Minibinder variants against a Flavobacteriaceae PepSY-like protein

Target, a putative beta-lactamase-inhibitor-like PepSY-like domain-containing protein: MKTLNLKNTVLLLICIFGFSISASAQKTTIQVNELPENANSFIKQHFKNETVSYVIKEEEFLVIDEYKVALSDGTEIEFNKNGNWKEISNKTKGIKSSVIPNKILNYCTKSFPNTSIKKIEKSRWKYDVELSNDLDLEFDSDGNFKRIDD

Starting design, a helical minibinder of 70 residues: VPFSAEERAFMARVLEILKRRLKRARDPEERRRASEEYAIIYEALKAGKAEDPAARERLRRLLRRIYAEA

The site runs from the target's helical Tyr107 and Ser111, through the loop residues Phe112 and Pro113, to Asn133, Asp134, Leu135, Phe145, Ile148 and Asp150. The binder's first helix presents Lys19, Leu22 and Lys23, the last forming a salt bridge with target Asp150. Its second helix presents Arg31, Arg32, Ser35, Glu36, Tyr38 and Tyr42.

Every structure and outcome here is computed, and none comes from a binding measurement. Each variant is made from, and compared with, the best design so far, called the parent. All swaps are in the binder.

Variant 1. L22V, E36W and Y38F together give a poorer predicted binder. In the parent, Leu22 lies against target Leu135 and Ile148, Glu36 against Pro113, and Tyr38 against Asn133 and Leu135. The swaps shorten the first side chain, enlarge the second and remove the hydroxyl from the third. The variant cannot be placed reliably on the target, and no one swap can be blamed.

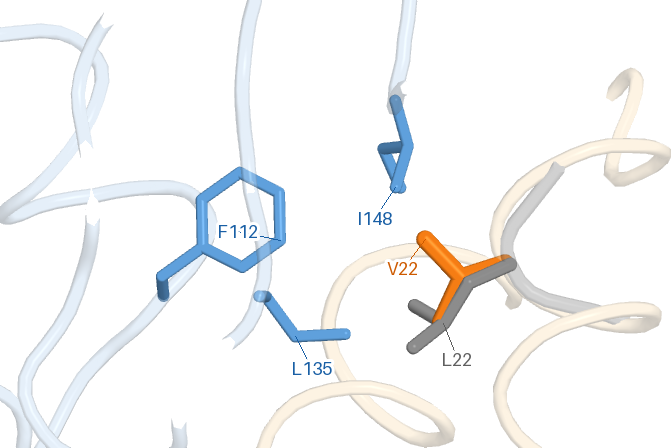
L22V laid onto the parent's pose near target Phe112, Leu135 and Ile148, with the old side chain gray, the new one orange and target residues blue. Here and below, any dashes link polar atoms that lie close in one sampled model; the text follows the consensus of the predictions, so the two can differ.

Variant 2. Combining K19P, R32V and Y42F is predicted to weaken binding, and leaves the pose uncertain. The parent's Lys19 touches target Asp150, its Arg32 rests on Ser111 and Pro113, and its Tyr42 meets Asn133 and Asp134, hydrogen bonding to the latter. Proline tends to disrupt a helix, valine has little reach, and phenylalanine has no hydroxyl to donate. Any of these could contribute.

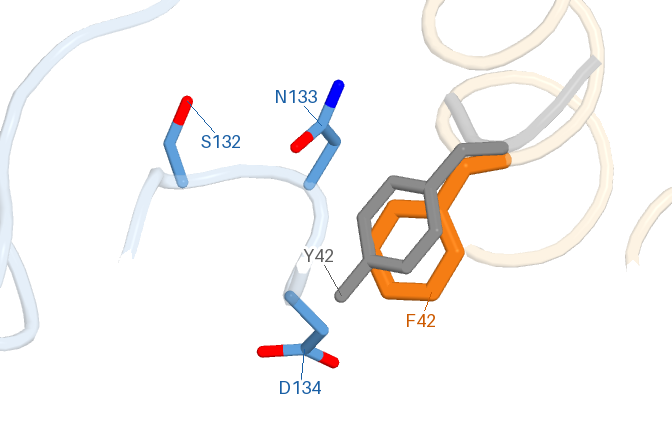
Y42F laid onto the parent's pose, with target Ser132, Asn133 and Asp134.

Variant 3. S35G alone makes a poorer predicted binder. Ser35, in the second helix, sits against the ring of target Phe112, whereas the glycine variant has no dependable pose. Glycine removes the side chain and makes the backbone more flexible, so the cost may lie in packing, helix stability or both.

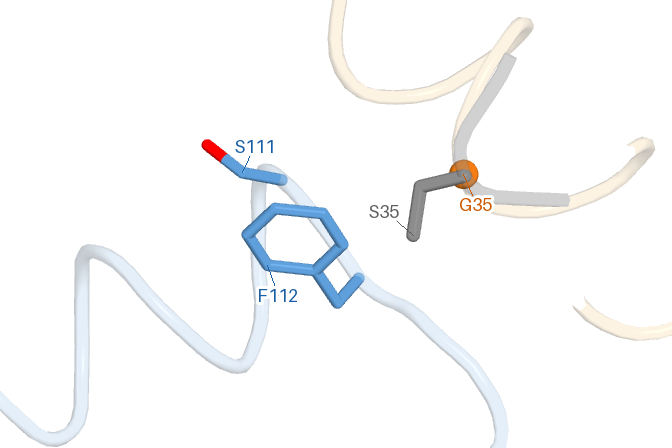
S35G beside target Ser111 and Phe112.

Variant 4. With A39V, predicted binding is about the same. Ala39, in the second helix, only grazes target Asn133, while valine meets Phe112 in a shifted pose. Binder Lys19, Tyr38 and Tyr42 gain hydrogen bonds to the backbone of target Asp134, Asn133 and Ser132, respectively. However, Lys19 leaves Asp150, and binder Arg32 and Glu36 come off Pro113. The gains and losses appear to cancel, and the parent stays.

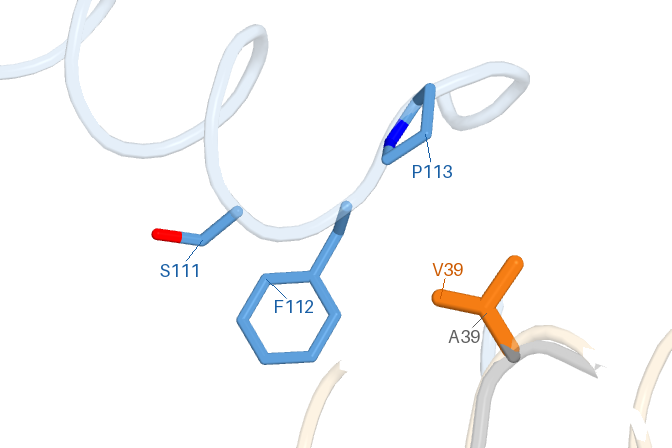
A39V with the old binder laid onto the new pose, near target Ser111, Phe112 and Pro113.

Variant 5. R32F also leaves predicted binding essentially unchanged. Arginine packs against target Ser111 and Pro113, and phenylalanine keeps only Pro113. Aromatic rings sit well against proline, which may explain why the swap is tolerated. A positive charge seems dispensable here, but with no gain the swap is not kept.

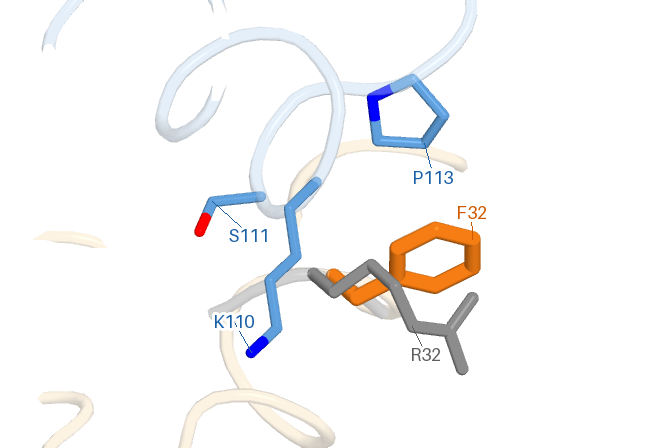
R32F with target Lys110, Ser111 and Pro113.

Variant 6. The variant carrying R31E, Y38E and A39H is a poorer predicted binder, with no trustworthy placement. In the parent, Arg31 hydrogen bonds to target Tyr107 and lies against Phe112 and Phe145, an aromatic setting that suits arginine better than glutamate. Tyr38 gives up the ring that covers target Asn133 and Leu135, and histidine adds bulk where Ala39 approaches Asn133. Their separate effects are unknown.

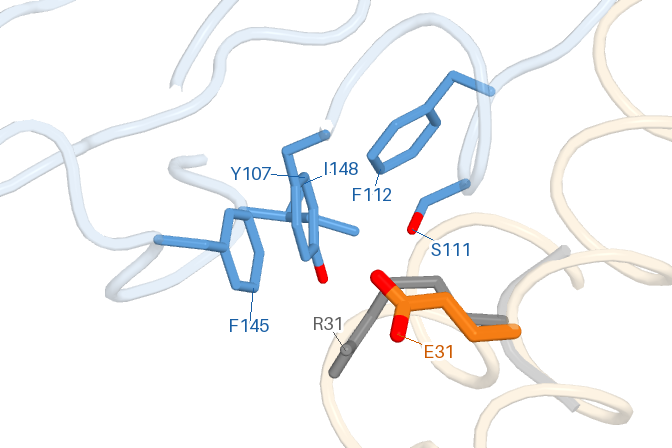
R31E laid onto the parent's pose, among target Tyr107, Ser111, Phe112, Phe145 and Ile148.

Variant 7. Y42H is predicted to weaken binding. Tyr42, far along the second helix, packs against target Asn133 and Asp134 and hydrogen bonds to Asp134. With histidine the complex is not modelled convincingly. Histidine is also aromatic and can donate a hydrogen bond, but it is shorter, so tyrosine's reach and ring surface probably matter.

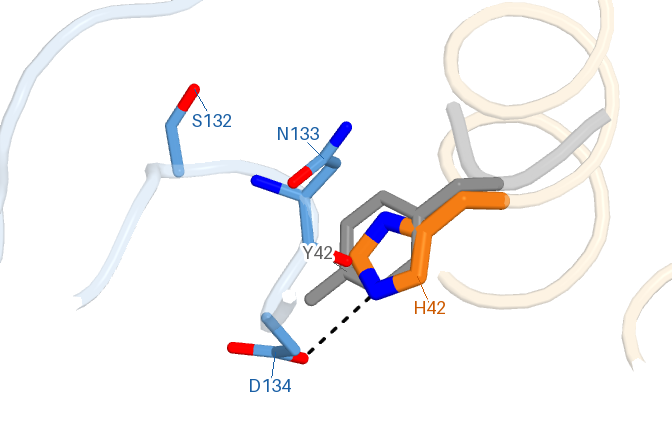
Y42H near target Ser132, Asn133 and Asp134.

Variant 8. A39T is a far better predicted binder. Where alanine merely brushes target Asn133, threonine forms a hydrogen bond with it. Valine has nearly the same shape and brought no gain in variant 4, which points to the hydroxyl, more than the added bulk, as the useful feature. This variant becomes the parent.

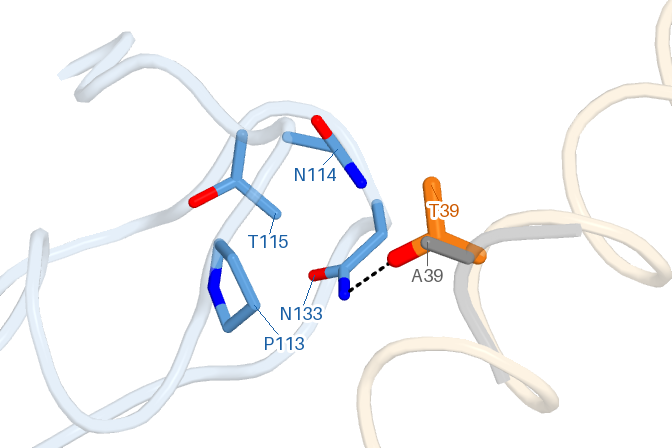
A39T with target Pro113, Asn114, Thr115 and Asn133.

Variant 9. Predicted binding weakens with E36F. Glu36 rests on target Pro113, but phenylalanine loses that contact and makes only a glancing one with Asn114. The large, rigid ring apparently cannot settle against the proline from this point on the helix, although it can from position 32.

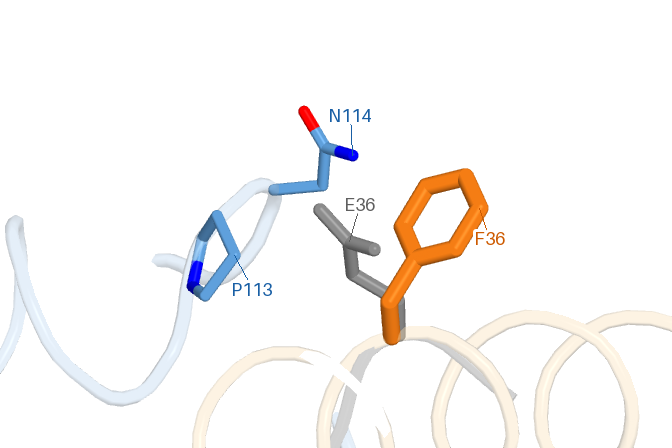
E36F beside target Pro113 and Asn114.

Variant 10. Y42D gives a much poorer predicted binder. Tyrosine packs against both target Asn133 and Asp134. Aspartate keeps the Asn133 contact but puts a negative charge close to Asp134. Elsewhere, binder Thr39 gains packing on Asn133, and binder Lys46 hydrogen bonds to the backbone of target Ser132 while nearing the like-charged Lys118. Repulsion, added to the loss of the ring, is the likely cause.

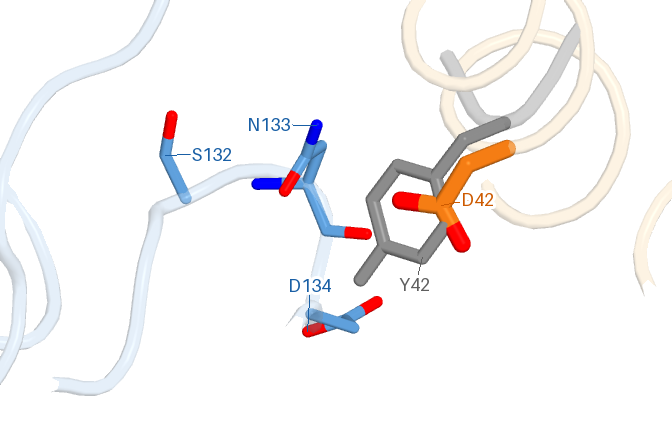
Y42D with target Ser132, Asn133 and Asp134.

Variant 11. E36I is predicted to strengthen binding. Both glutamate and isoleucine pack against target Pro113, so the change is in the chemistry of the contact. A compact hydrocarbon side chain plausibly suits the nonpolar proline better than a charged one, and it stays in contact where phenylalanine did not. Ile36 joins Thr39 in the parent.

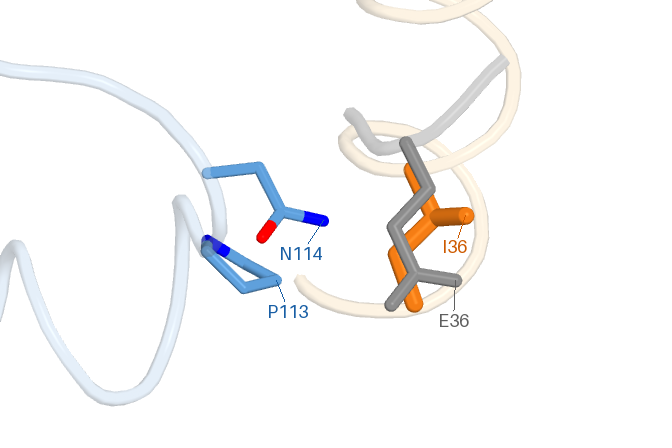
E36I beside target Pro113 and Asn114.

Variant 12. L22F makes a far poorer predicted binder. Leu22, in the first helix, contacts target Ile148 in this parent, and no reliable pose emerges with phenylalanine. Both residues are hydrophobic, so the difficulty is probably one of size or shape, with the ring unable to fit where leucine does.

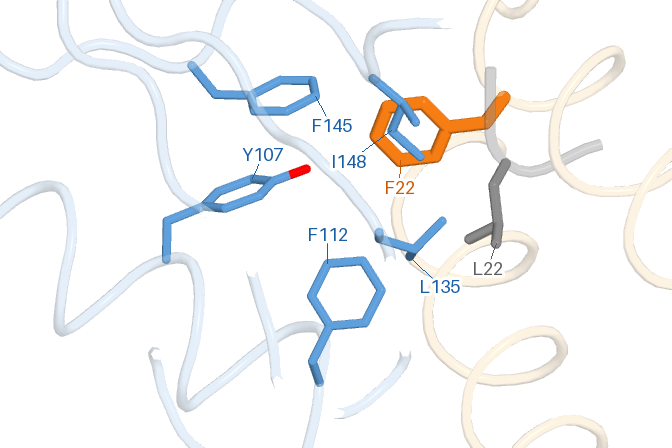
L22F among target Tyr107, Phe112, Leu135, Phe145 and Ile148.

Variant 13. E29L is predicted to weaken binding. Neither glutamate nor leucine at this position, early in the second helix, touches the target consistently. Binder Arg32 even gains a hydrogen bond to the backbone of target Lys110. The contacts do not explain the decline.

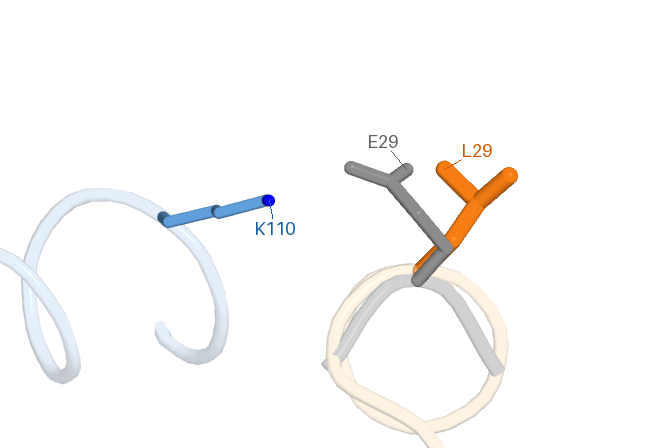
E29L and target Lys110.

Variant 14. R32H is predicted to weaken binding sharply. The parent's arginine lies on target Ser111 and Pro113, while the histidine variant has no well-defined pose. Since phenylalanine was tolerated, albeit in an earlier parent, lost charge alone is an unlikely explanation. The smaller, more polar histidine may cover Pro113 less well than either residue.

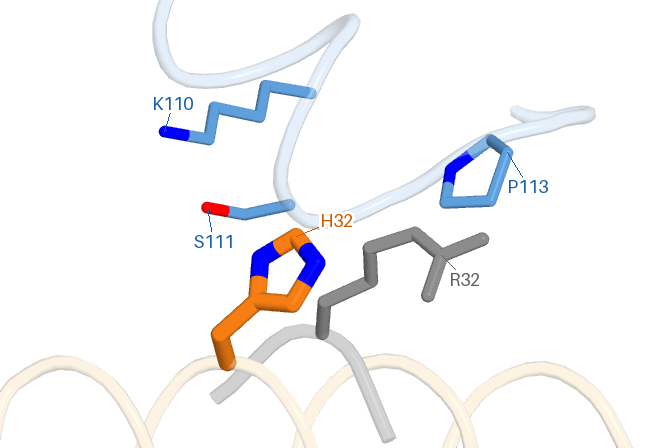
R32H with target Lys110, Ser111 and Pro113.

Variant 15. Together, E29L, R32E and Y42L produce a much poorer predicted binder, whose position on the target is uncertain. Glu29 has no lasting target contact, though its swap was unfavorable alone. R32E reverses the charge beside target Ser111 and Pro113, and Y42L removes both the ring against Asn133 and the hydroxyl available to Asp134. The result fits earlier ones at these positions but cannot be divided among them.

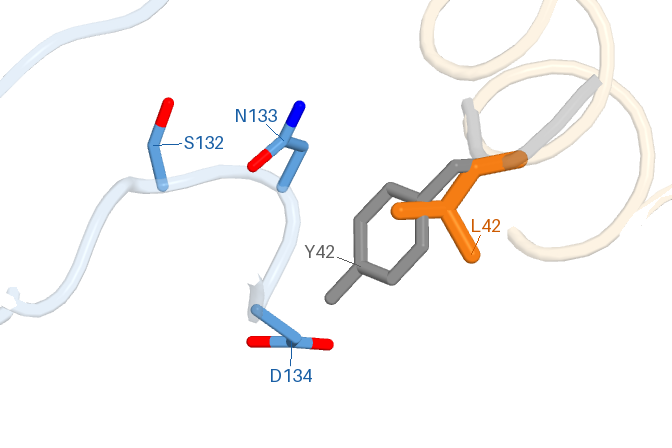
Y42L near target Ser132, Asn133 and Asp134.

Variant 16. With L22E, predicted binding is far weaker and no credible pose is found. The swap puts a carboxylate where leucine meets target Ile148, and burying a charge against that nonpolar surface is probably costly. Taken with variant 12, this suggests that position 22 needs both leucine's hydrophobicity and something close to its shape.

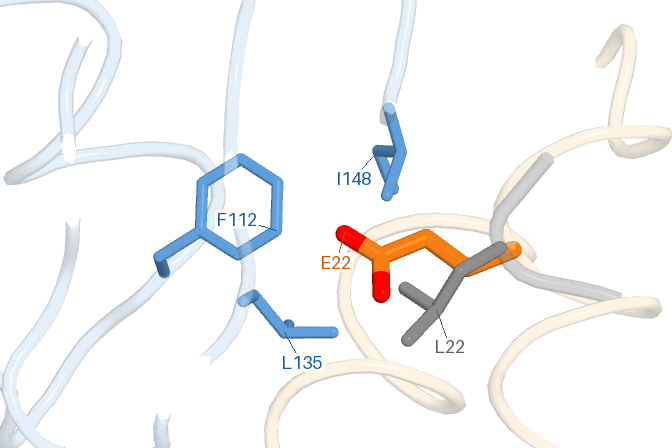
L22E laid onto the parent's pose, near target Phe112, Leu135 and Ile148.

Variant 17. P28E yields a better predicted binder. Pro28, at the start of the second helix, only skims target Tyr107, Lys110 and Ser111. Glutamate packs against Tyr107 and hydrogen bonds to both Tyr107 and Ser111, whose hydroxyls are natural partners for a carboxylate. Binder Lys19 also regains contact with target Asp150, and binder Arg32 bonds to the backbone of Lys110. The direct bonds from Glu28 are the likeliest source of the gain, and the swap is carried forward.

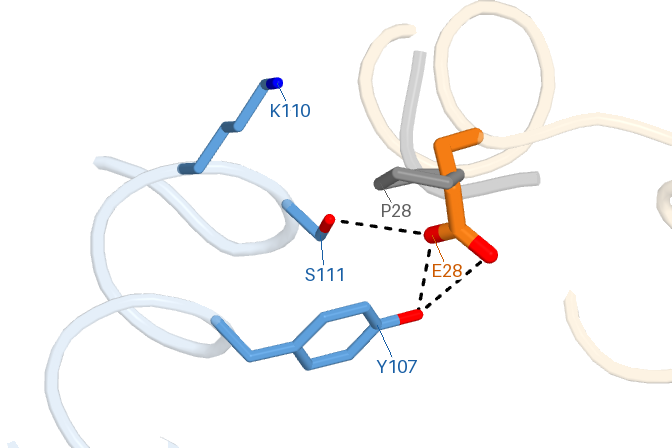
P28E with target Tyr107, Lys110 and Ser111.

Variant 18. L63M makes no appreciable difference to predicted binding. The position is in the third helix, where neither leucine nor methionine holds a contact with the target. A conservative exchange away from the interface would be expected to do little, and the parent keeps Leu63.

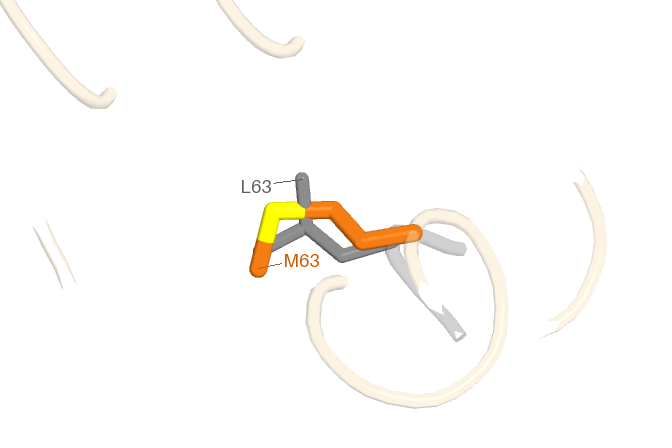
L63M, with no target residue close enough to be drawn.

Variant 19. A25T, E43N and K46A, made together, are predicted to strengthen binding. Ala25 is in a loop and Lys46 is in the second helix, both without steady target contact, while Glu43 just brushes target Ser132. None of the new side chains engages the target consistently, and binder Leu22 loses a contact with Leu135. The contacts do not account for the improvement, and no single swap can be credited. All three are kept.

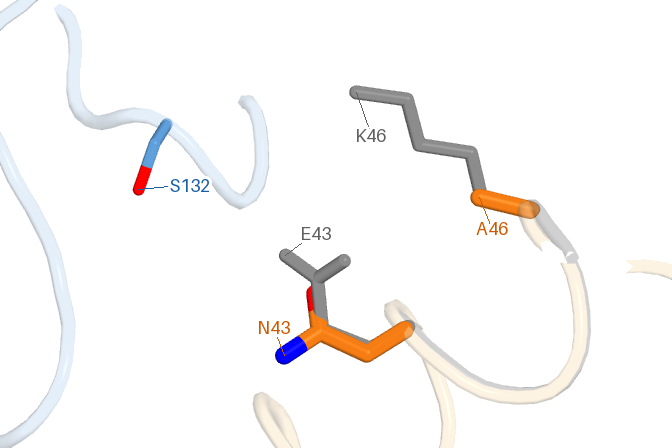
E43N and K46A, with target Ser132.

The best design overall is variant 19, which carries A25T, P28E, E36I, A39T, E43N and K46A. It is a far better predicted binder than the start, and its interface is modelled with confidence.

Final design: VPFSAEERAFMARVLEILKRRLKRTRDEEERRRASIEYTIIYNALAAGKAEDPAARERLRRLLRRIYAEA

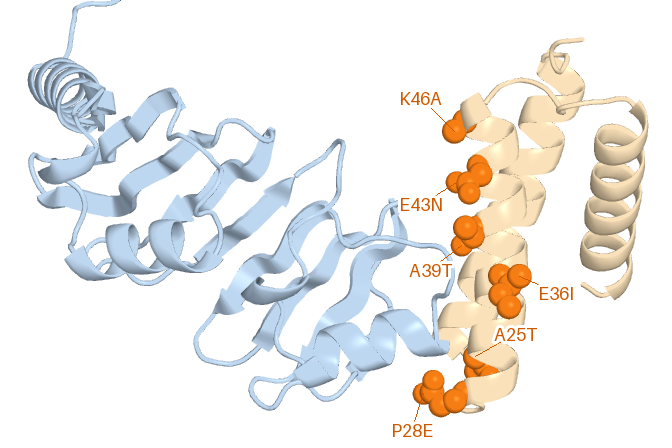
The final complex, with the target pale blue, the binder pale orange and the side chains that differ from the start as orange spheres.

For this target, the predictions favor a binder whose second helix places polar groups beside specific partners. Threonine at 39, bonded to target Asn133, gives the largest step. Glutamate at 28 meets the hydroxyls of Tyr107 and Ser111, and tyrosine at 42 reaches Asp134. Around target Phe112 and Pro113, they favor close packing: serine rather than glycine at 35, a compact nonpolar residue such as isoleucine at 36, and arginine at 32, where phenylalanine is also tolerated. On the first helix, they favor leucine at 22 against target Ile148.

The binder's Arg31 on target Tyr107, Phe112 and Phe145, Tyr38 on Asn133 and Leu135, Lys19 on Leu135, and Lys23 paired with Asp150 complete the modelled interface. None was changed alone, so the case for keeping them rests mainly on their contacts.

The predictions argue against phenylalanine at 22 or 36, histidine at 32 or 42, and an acidic side chain facing target Ile148 or Asp134. They also favor glutamate over leucine at 29 and the combination of Thr25, Asn43 and Ala46, for reasons the contacts leave unexplained.